# Designing a minibinder for a peptidase M1 C-terminal domain protein

The target was the peptidase M1 alanyl aminopeptidase C-terminal domain-containing protein of the Solemya elarraichensis gill symbiont.

Target sequence: MAALSITVQRCWQPLSQRLLKDFEKRWSDMPLVMDKWFGVQASVPTVETVEAVTALMSHPAFTLTNPNRVRALVGSFAMNNPVAFHRADGAGYTLLADLVIELNDKNPQVAARLVRHMSRWRRYDENRSALMKAQLERIAAIPAISRDVSEIVNRSLT

Starting minibinder: NHHADPEARRLVRRLMRLFRRYMRREMAGEPPDPEIVRQMRETAKRATARAEELGDEPPGDVMFLLLFLAV

Modelled complex:
Amino acid sequence: MAALSITVQRCWQPLSQRLLKDFEKRWSDMPLVMDKWFGVQASVPTVETVEAVTALMSHPAFTLTNPNRVRALVGSFAMNNPVAFHRADGAGYTLLADLVIELNDKNPQVAARLVRHMSRWRRYDENRSALMKAQLERIAAIPAISRDVSEIVNRSLT
Amino acid sequence: NHHADPEARRLVRRLMRLFRRYMRREMAGEPPDPEIVRQMRETAKRATARAEELGDEPPGDVMFLLLFLAV
Repeated sequence: MAALSITVQRCWQPLSQRLLKDFEKRWSDMPLVMDKWFGVQASVPTVETVEAVTALMSHPAFTLTNPNRVRALVGSFAMNNPVAFHRADGAGYTLLADLVIELNDKNPQVAARLVRHMSRWRRYDENRSALMKAQLERIAAIPAISRDVSEIVNRSLT
Repeated sequence: NHHADPEARRLVRRLMRLFRRYMRREMAGEPPDPEIVRQMRETAKRATARAEELGDEPPGDVMFLLLFLAV
């Protein structure tokens, strides 16, 4: 697994722009395949994946109103990419928290599912724990926080 | 030239057929078939090995599926 992932990672980086174009053209009419396309990119185990996920949220096939697509991109990032999500500067946590805040009034159930990825912050080293806790506190402080998001955030902080 | 190589093209076509079978199961709400997944991994490895023999890089669809199967 690790040796295969390293080999594929090396090939992925030189070909990523061509891969995006070729694959998108072949499969653009199959939404489930496009979900996988977003998910694979979110799962590339490099610290630069934080920036790649941010850029993909501007992709024409991505919309916040499609919960499967949000889960495929951002959910996969948070769940399947500890290298990028737990990047030491906290940028992965910031990306997730910003999206939770954006979705809070638009789709509170999806927002609540996303915030769960920071609920076990106490299990991490001091730096990552502090960064996740700060993002949970930022979410807890937004005006008009939805019940769905509030329940998860308050439980995570207690 | 990997575009002209009959073995490389055959392996890519086989991989795409396997991926379509995988996706048909997912669209039907069924769990992944371990045998289809195994054959996809084997076929992708063979396609990658053939491209390396030819001095080429694997096609973009093969690279995507290797990443997909790894994660």

Every structure here was predicted, and every verdict on binding was computed from those structures rather than measured.

## The binder's helices

The first design, E52Q/F64L, weakened predicted binding relative to the start. It removed a charge from the binder's second helix and an aromatic ring from the third. Neither it nor the starting binder could be placed reliably on the target, so no contact explained the loss, and the start remained the current lead.

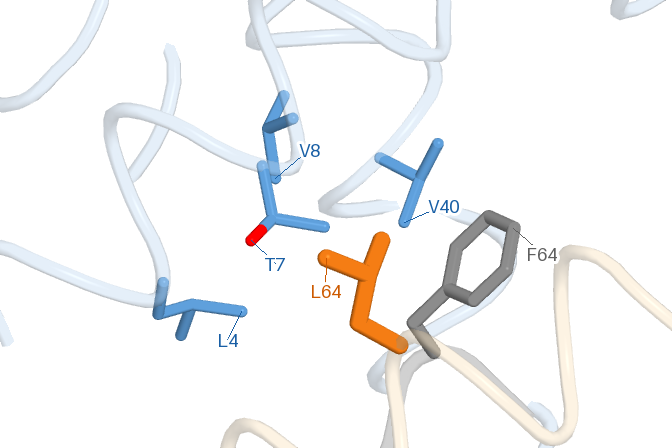
F64L near target L4, T7, V8 and V40, with the old binder overlaid on the new pose, the old side chain gray, the new one orange and target residues blue. Throughout, dashed lines are the polar contacts of just the one model drawn; the description keeps to bonds found in a majority of the models.

E26R, in the first helix, also gave a predicted loss. It turned a negative side chain positive, but with the pose unsettled, the effect could not be tied to any partner.

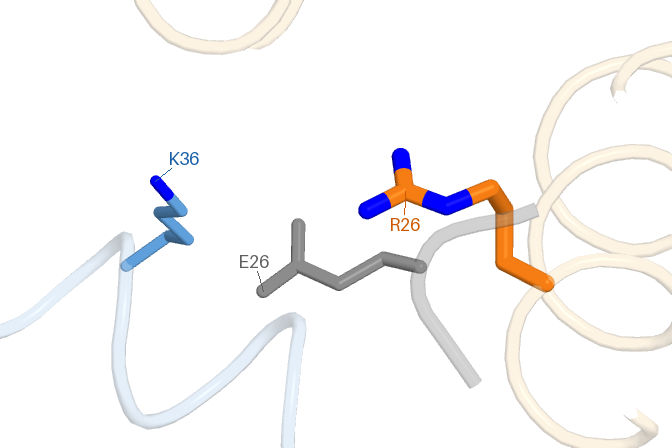
E26R beside target K36.

With R20E/E26K/M27L, the binder was less likely to bind, by the model. The first helix took two charge reversals and a branched replacement for methionine, and no dependable pose emerged to separate their effects.

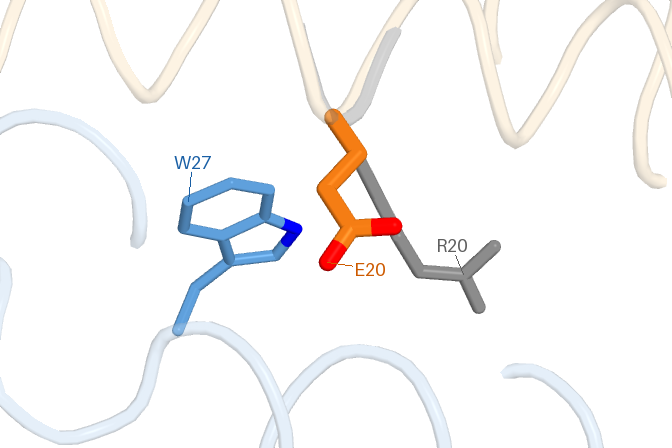
R20E near target W27, with the old binder overlaid on the new pose.

F64L alone left predicted binding about the same. Leucine kept the position hydrophobic while reducing its bulk, and placement stayed uncertain. The comparison suggested that the first design's loss involved E52Q, alone or in combination.

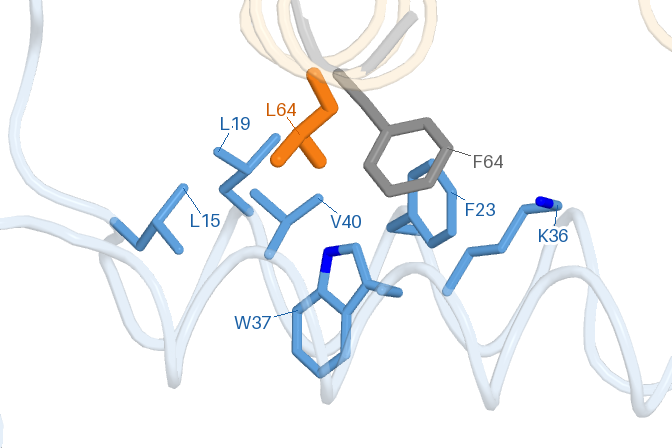
F64L among target L19, F23, W37 and V40.

M63G likewise made no appreciable difference to the prediction. Glycine has no side chain and tends to loosen helices, but this third-helix methionine had no established contact to lose.

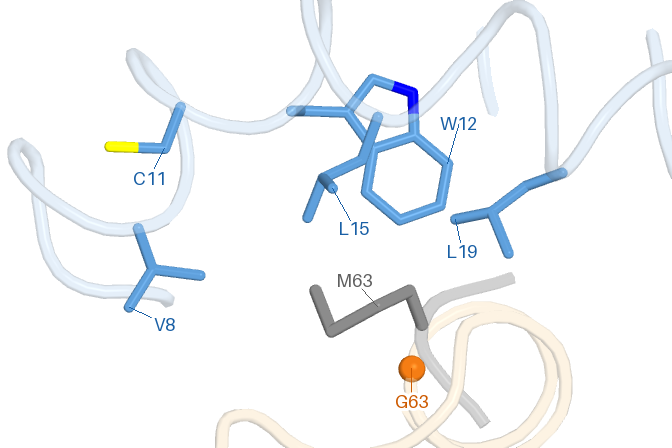
M63G near target V8, C11 and W12.

M27W/F64D brought a predicted loss. It put a bulky ring on the first helix and an acid in the hydrophobic stretch of the third. Burying a charge is costly, though the pose was too doubtful to show whether that happened.

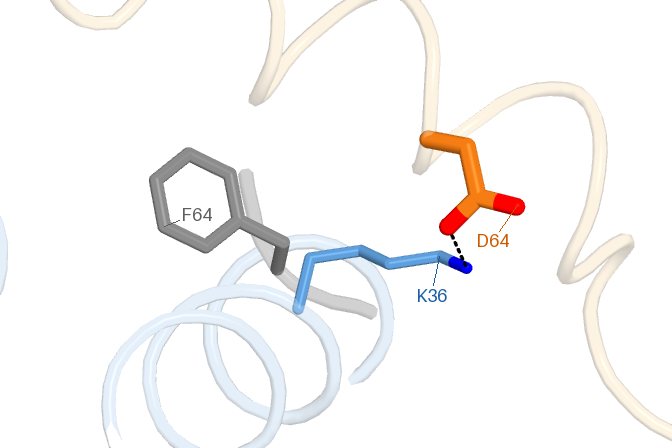
F64D near target K36, with the old binder overlaid on the new pose.

Predicted binding was also weaker for F19W/M23Q/A70V. The first helix received a larger ring and a polar amide, and the third a β-branched residue, which helices generally accommodate less well than alanine. No trustworthy contacts showed which mattered.

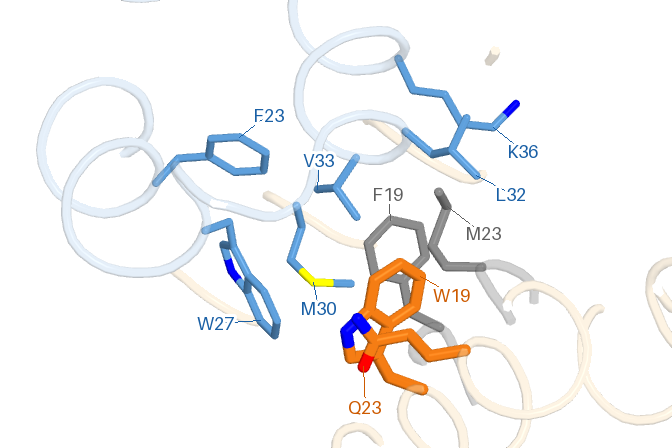
F19W and M23Q near target W27, M30, L32 and V33.

R20M/P58Y/M63F made binding less likely, by the model. It removed a first-helix charge, replaced a rigid loop proline with tyrosine and added a ring to the third helix. The extra hydrophobic surface did not produce a well-defined complex.

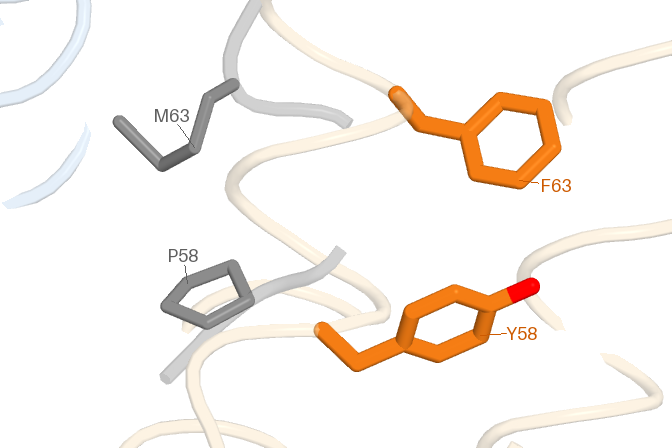
M63F and P58Y, with the old binder overlaid on the new pose and no target residue close enough to draw.

A51S/F64L/F68L came out roughly level with the current lead in predicted binding. Adding a hydroxyl to the second helix and exchanging both third-helix phenylalanines for leucine left the placement unresolved.

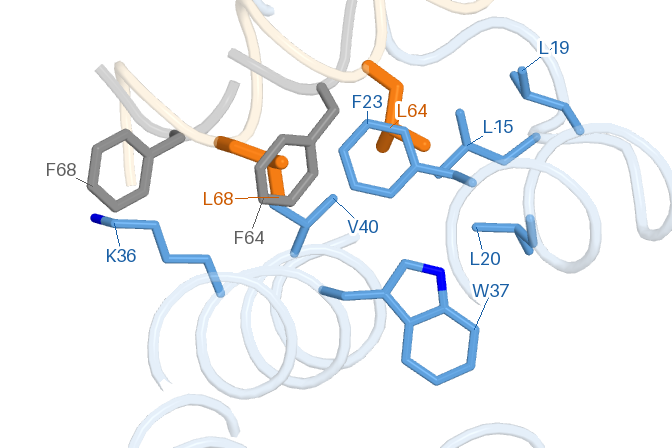
F64L and F68L near target L19, F23, K36 and V40.

P58R/M63G/F64L produced a predicted loss, again without a reliable pose. Both third-helix mutations had been neutral alone, which pointed to the loop's change from proline to arginine, or to the combination.

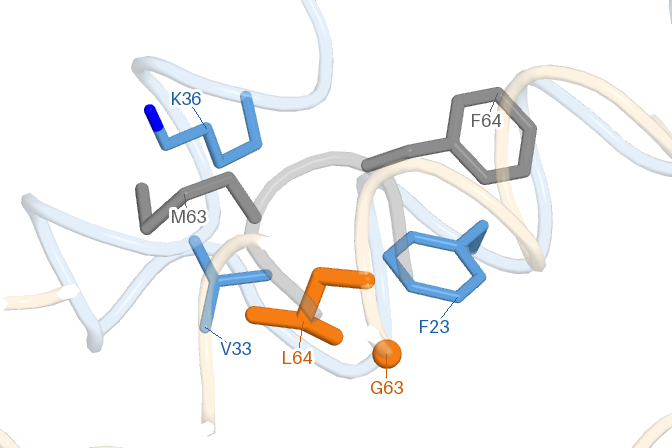
F64L and M63G near target F23, V33 and K36, with the old binder overlaid on the new pose.

## Binder position 61 and the first helix

F19M/D61W weakened predicted binding. The first helix lost a ring, while a short acid early in the third became a large aromatic residue. The complex remained too uncertain to explain the result.

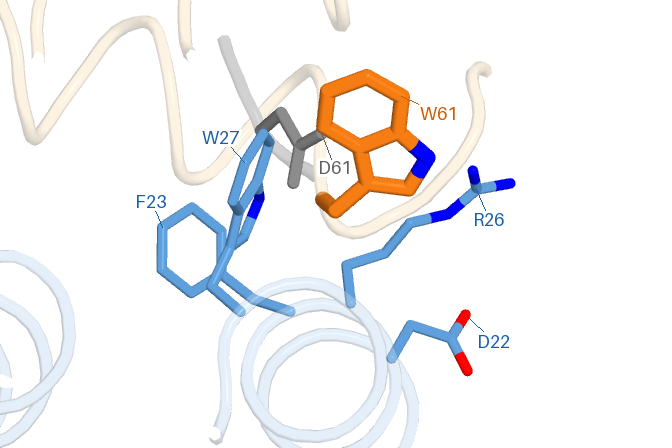
D61W near target D22, F23, R26 and W27.

M27E/D61E strengthened predicted binding and became the current lead. The binder now adopted a credible pose, with its E27 resting against target M30 and its E61 forming a salt bridge to target R26. Glutamate has the same charge as aspartate but reaches one methylene farther, which may have brought that arginine within range. Because the mutations arrived together, neither could claim the gain alone.

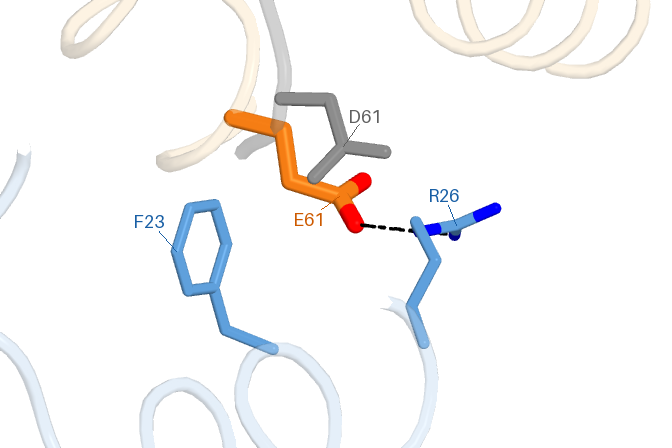
D61E beside target F23 and R26.

## Around target K36 and V40

F68Q, made on this new lead, caused a large predicted loss. Binder F68, in the third helix, had lain against target K36 and V40, and with glutamine there the pose was no longer dependable. The ring probably covered the valine and the hydrocarbon stem of the lysine, a surface poorly matched by a polar amide. Even a charged residue can offer hydrophobic packing along its length.

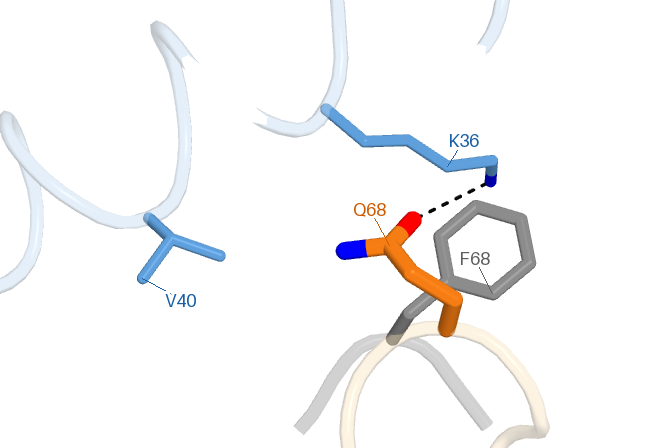
F68Q beside target K36 and V40.

F19Y/G60A/F64H was far less likely to bind, by the model. In the current lead, binder F19 met target W27 and V33, binder F64 met target F23, W37 and V40, and binder G60 just grazed target L19. The mutant had no reliable placement. Making both rings more polar plausibly spoiled their fit to these hydrophobic patches, although the added methyl at position 60 could also have contributed.

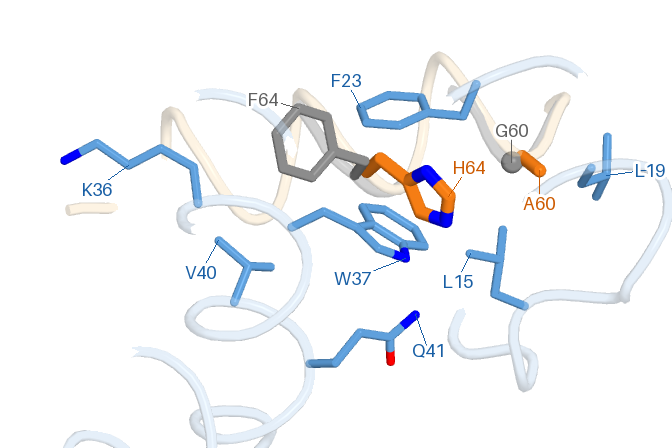
F64H and G60A near target L19, F23, W37 and V40, with the variant overlaid on the earlier pose.

Predicted binding fell sharply with E26D/G60I/A70S as well, and the pose again became uncertain. Binder E26 had leaned on target L32 and paired with the charge of target K36, while binder G60 and A70 had only brushed target L19 and L4, respectively. A shorter acid might have fallen short of its partners, or isoleucine might have crowded a spot suited to glycine. Neither effect could be separated from that of the new serine.

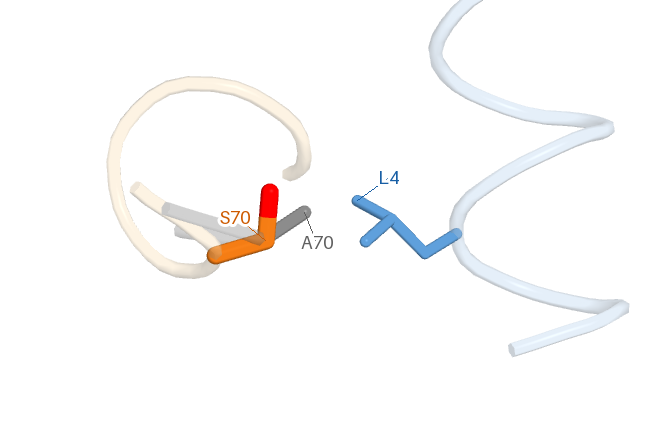
A70S beside target L4.

## The binder's C-terminus and hydrophobic face

V71Q gave a predicted gain and was carried forward. The binder's terminal valine had made no consistent contact, whereas glutamine formed a hydrogen bond to target S43. A longer, neutral polar side chain seemed to suit this position just beyond the third helix, in contrast to the same substitution at the packed position 68.

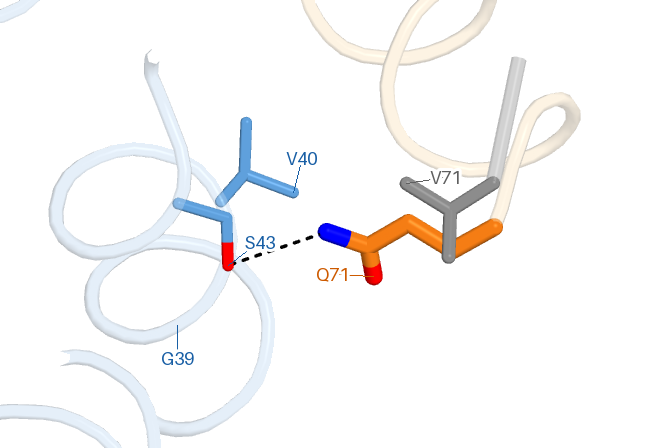
V71Q near target G39, V40 and S43.

M16R/E26Q/F64L made predicted binding much stronger and became the current lead. Binder M16 had touched target R26, and arginine kept that packing while extending it to target W27. This placed two positive charges close together, a cost that nearby binder E61 may have softened. Binder Q26 stayed against target L32 but gave up the salt bridge to K36, so that bridge was dispensable in this setting.

Binder F64 had contacted target W12, F23, K36, W37 and V40, and the smaller leucine settled against L19, F23 and V40. Elsewhere, binder E61 gained packing with target F23 and a hydrogen bond to W27, and binder E27 shifted from target M30 to L32. Binder M23 and M63 lost touch with target M30 and C11, respectively. These changes suggested that the helices had reseated, but no single mutation could be credited. F64L had been neutral on its own, though only in the poorly placed starting binder.

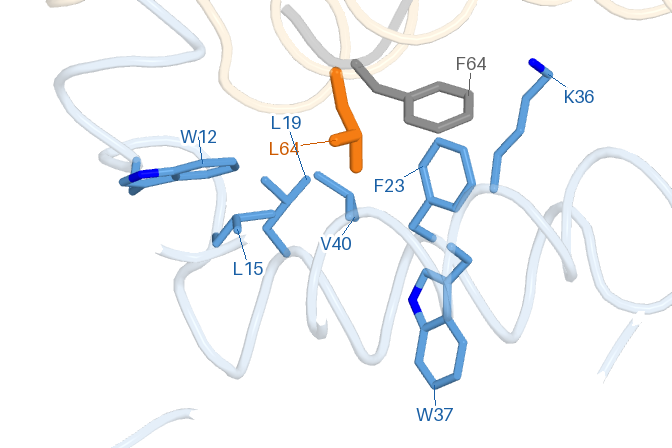
F64L among target W12, L19, F23, W37 and V40.

E61V/L67A/F68L brought a predicted loss. Binder V61 only skimmed target L19, forfeiting glutamate's salt bridge to R26, hydrogen bond to W27 and packing against F23. Alanine at binder position 67 scarcely reached target V8 and V40, which leucine had covered. Binder L68 retained the ring's partners, target F23, K36 and V40, and added a backbone hydrogen bond to K36, so the other two mutations looked the likelier causes.

Binder R20 also lost its hydrogen bond to the backbone of target R26, while binder L64 and L65 parted from target V40 and W27, respectively. New packing of binder E27 against target M30 and binder Q71 against target V40 evidently did not compensate.

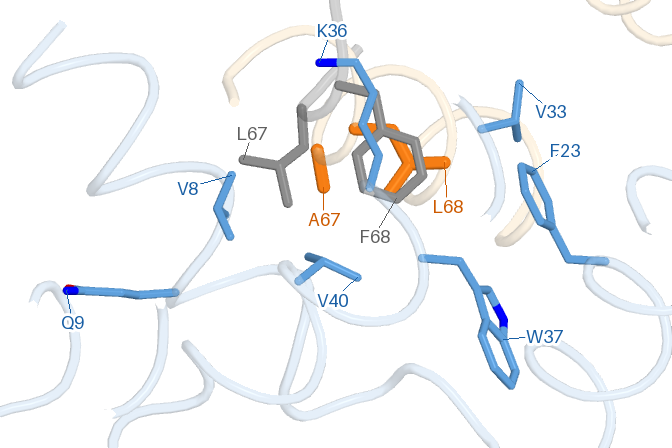
F68L and L67A near target V8, F23, K36 and V40.

L65W/Q71K left the binder far less likely to bind, by the model. Tryptophan kept leucine's contacts with target F23 and W27 and also reached V33. Lysine, however, found no steady partner, whereas binder Q71 had by then been hydrogen bonded to target K36. Binder L67 lost target V40, although binder E27 gained packing with target M30 and a hydrogen bond to the L32 backbone. Repulsion between the lysines, or displacement of the helix by the bulky ring, could have outweighed the added contacts.

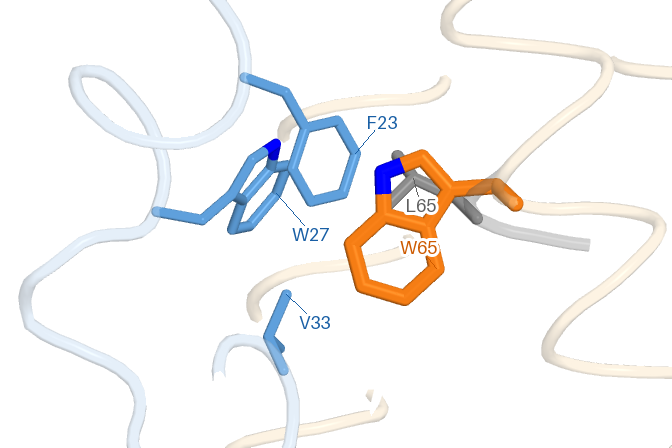
L65W beside target F23, W27 and V33.

## The interface as a whole

The best design carried M16R/E26Q/M27E/D61E/F64L/V71Q, with a confidently modelled interface and much stronger predicted binding than the start.

Its sequence: NHHADPEARRLVRRLRRLFRRYMRRQEAGEPPDPEIVRQMRETAKRATARAEELGDEPPGEVMLLLLFLAQ

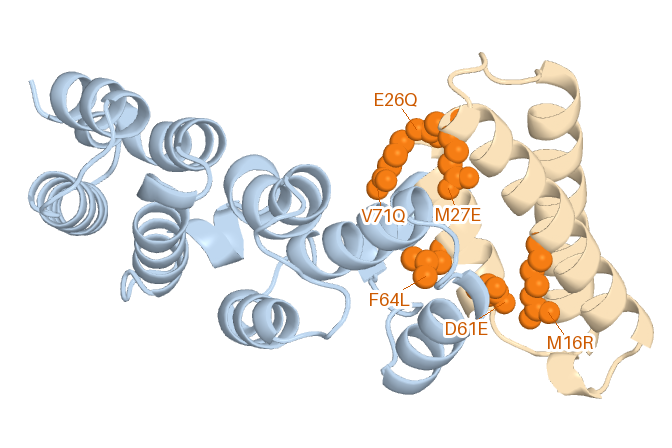
The final complex, with the target pale blue, the binder pale orange and side chains that differ from the start as orange spheres.

The predictions favored a hydrophobic face built from the binder's first and third helices. Binder F19 and M23 covered the target patch around W27, L32 and V33, while binder M63, L64, L65, L67 and F68 spread across target V8, L19, F23, W27, K36 and V40. The clearest single requirement was a sizeable nonpolar side chain at position 68.

Around that face, they favored polar side chains with reach: glutamate at binder position 61 for target R26 and W27, and a neutral amide at 71 for target S43 or K36. Binder R20 and R24 formed salt bridges with target D29, binder R16 lay against target R26 and W27, and binder Q26 and E27 rested on target L32, though none of these five was tested alone in the settled pose.

The predictions argued against making position 68 polar. With less certainty, since the mutations came in groups, they also disfavored more polar rings at 19 and 64, larger residues at 60, losing the acid at 61, tryptophan at 65, a short side chain at 67 and a positive charge at 71.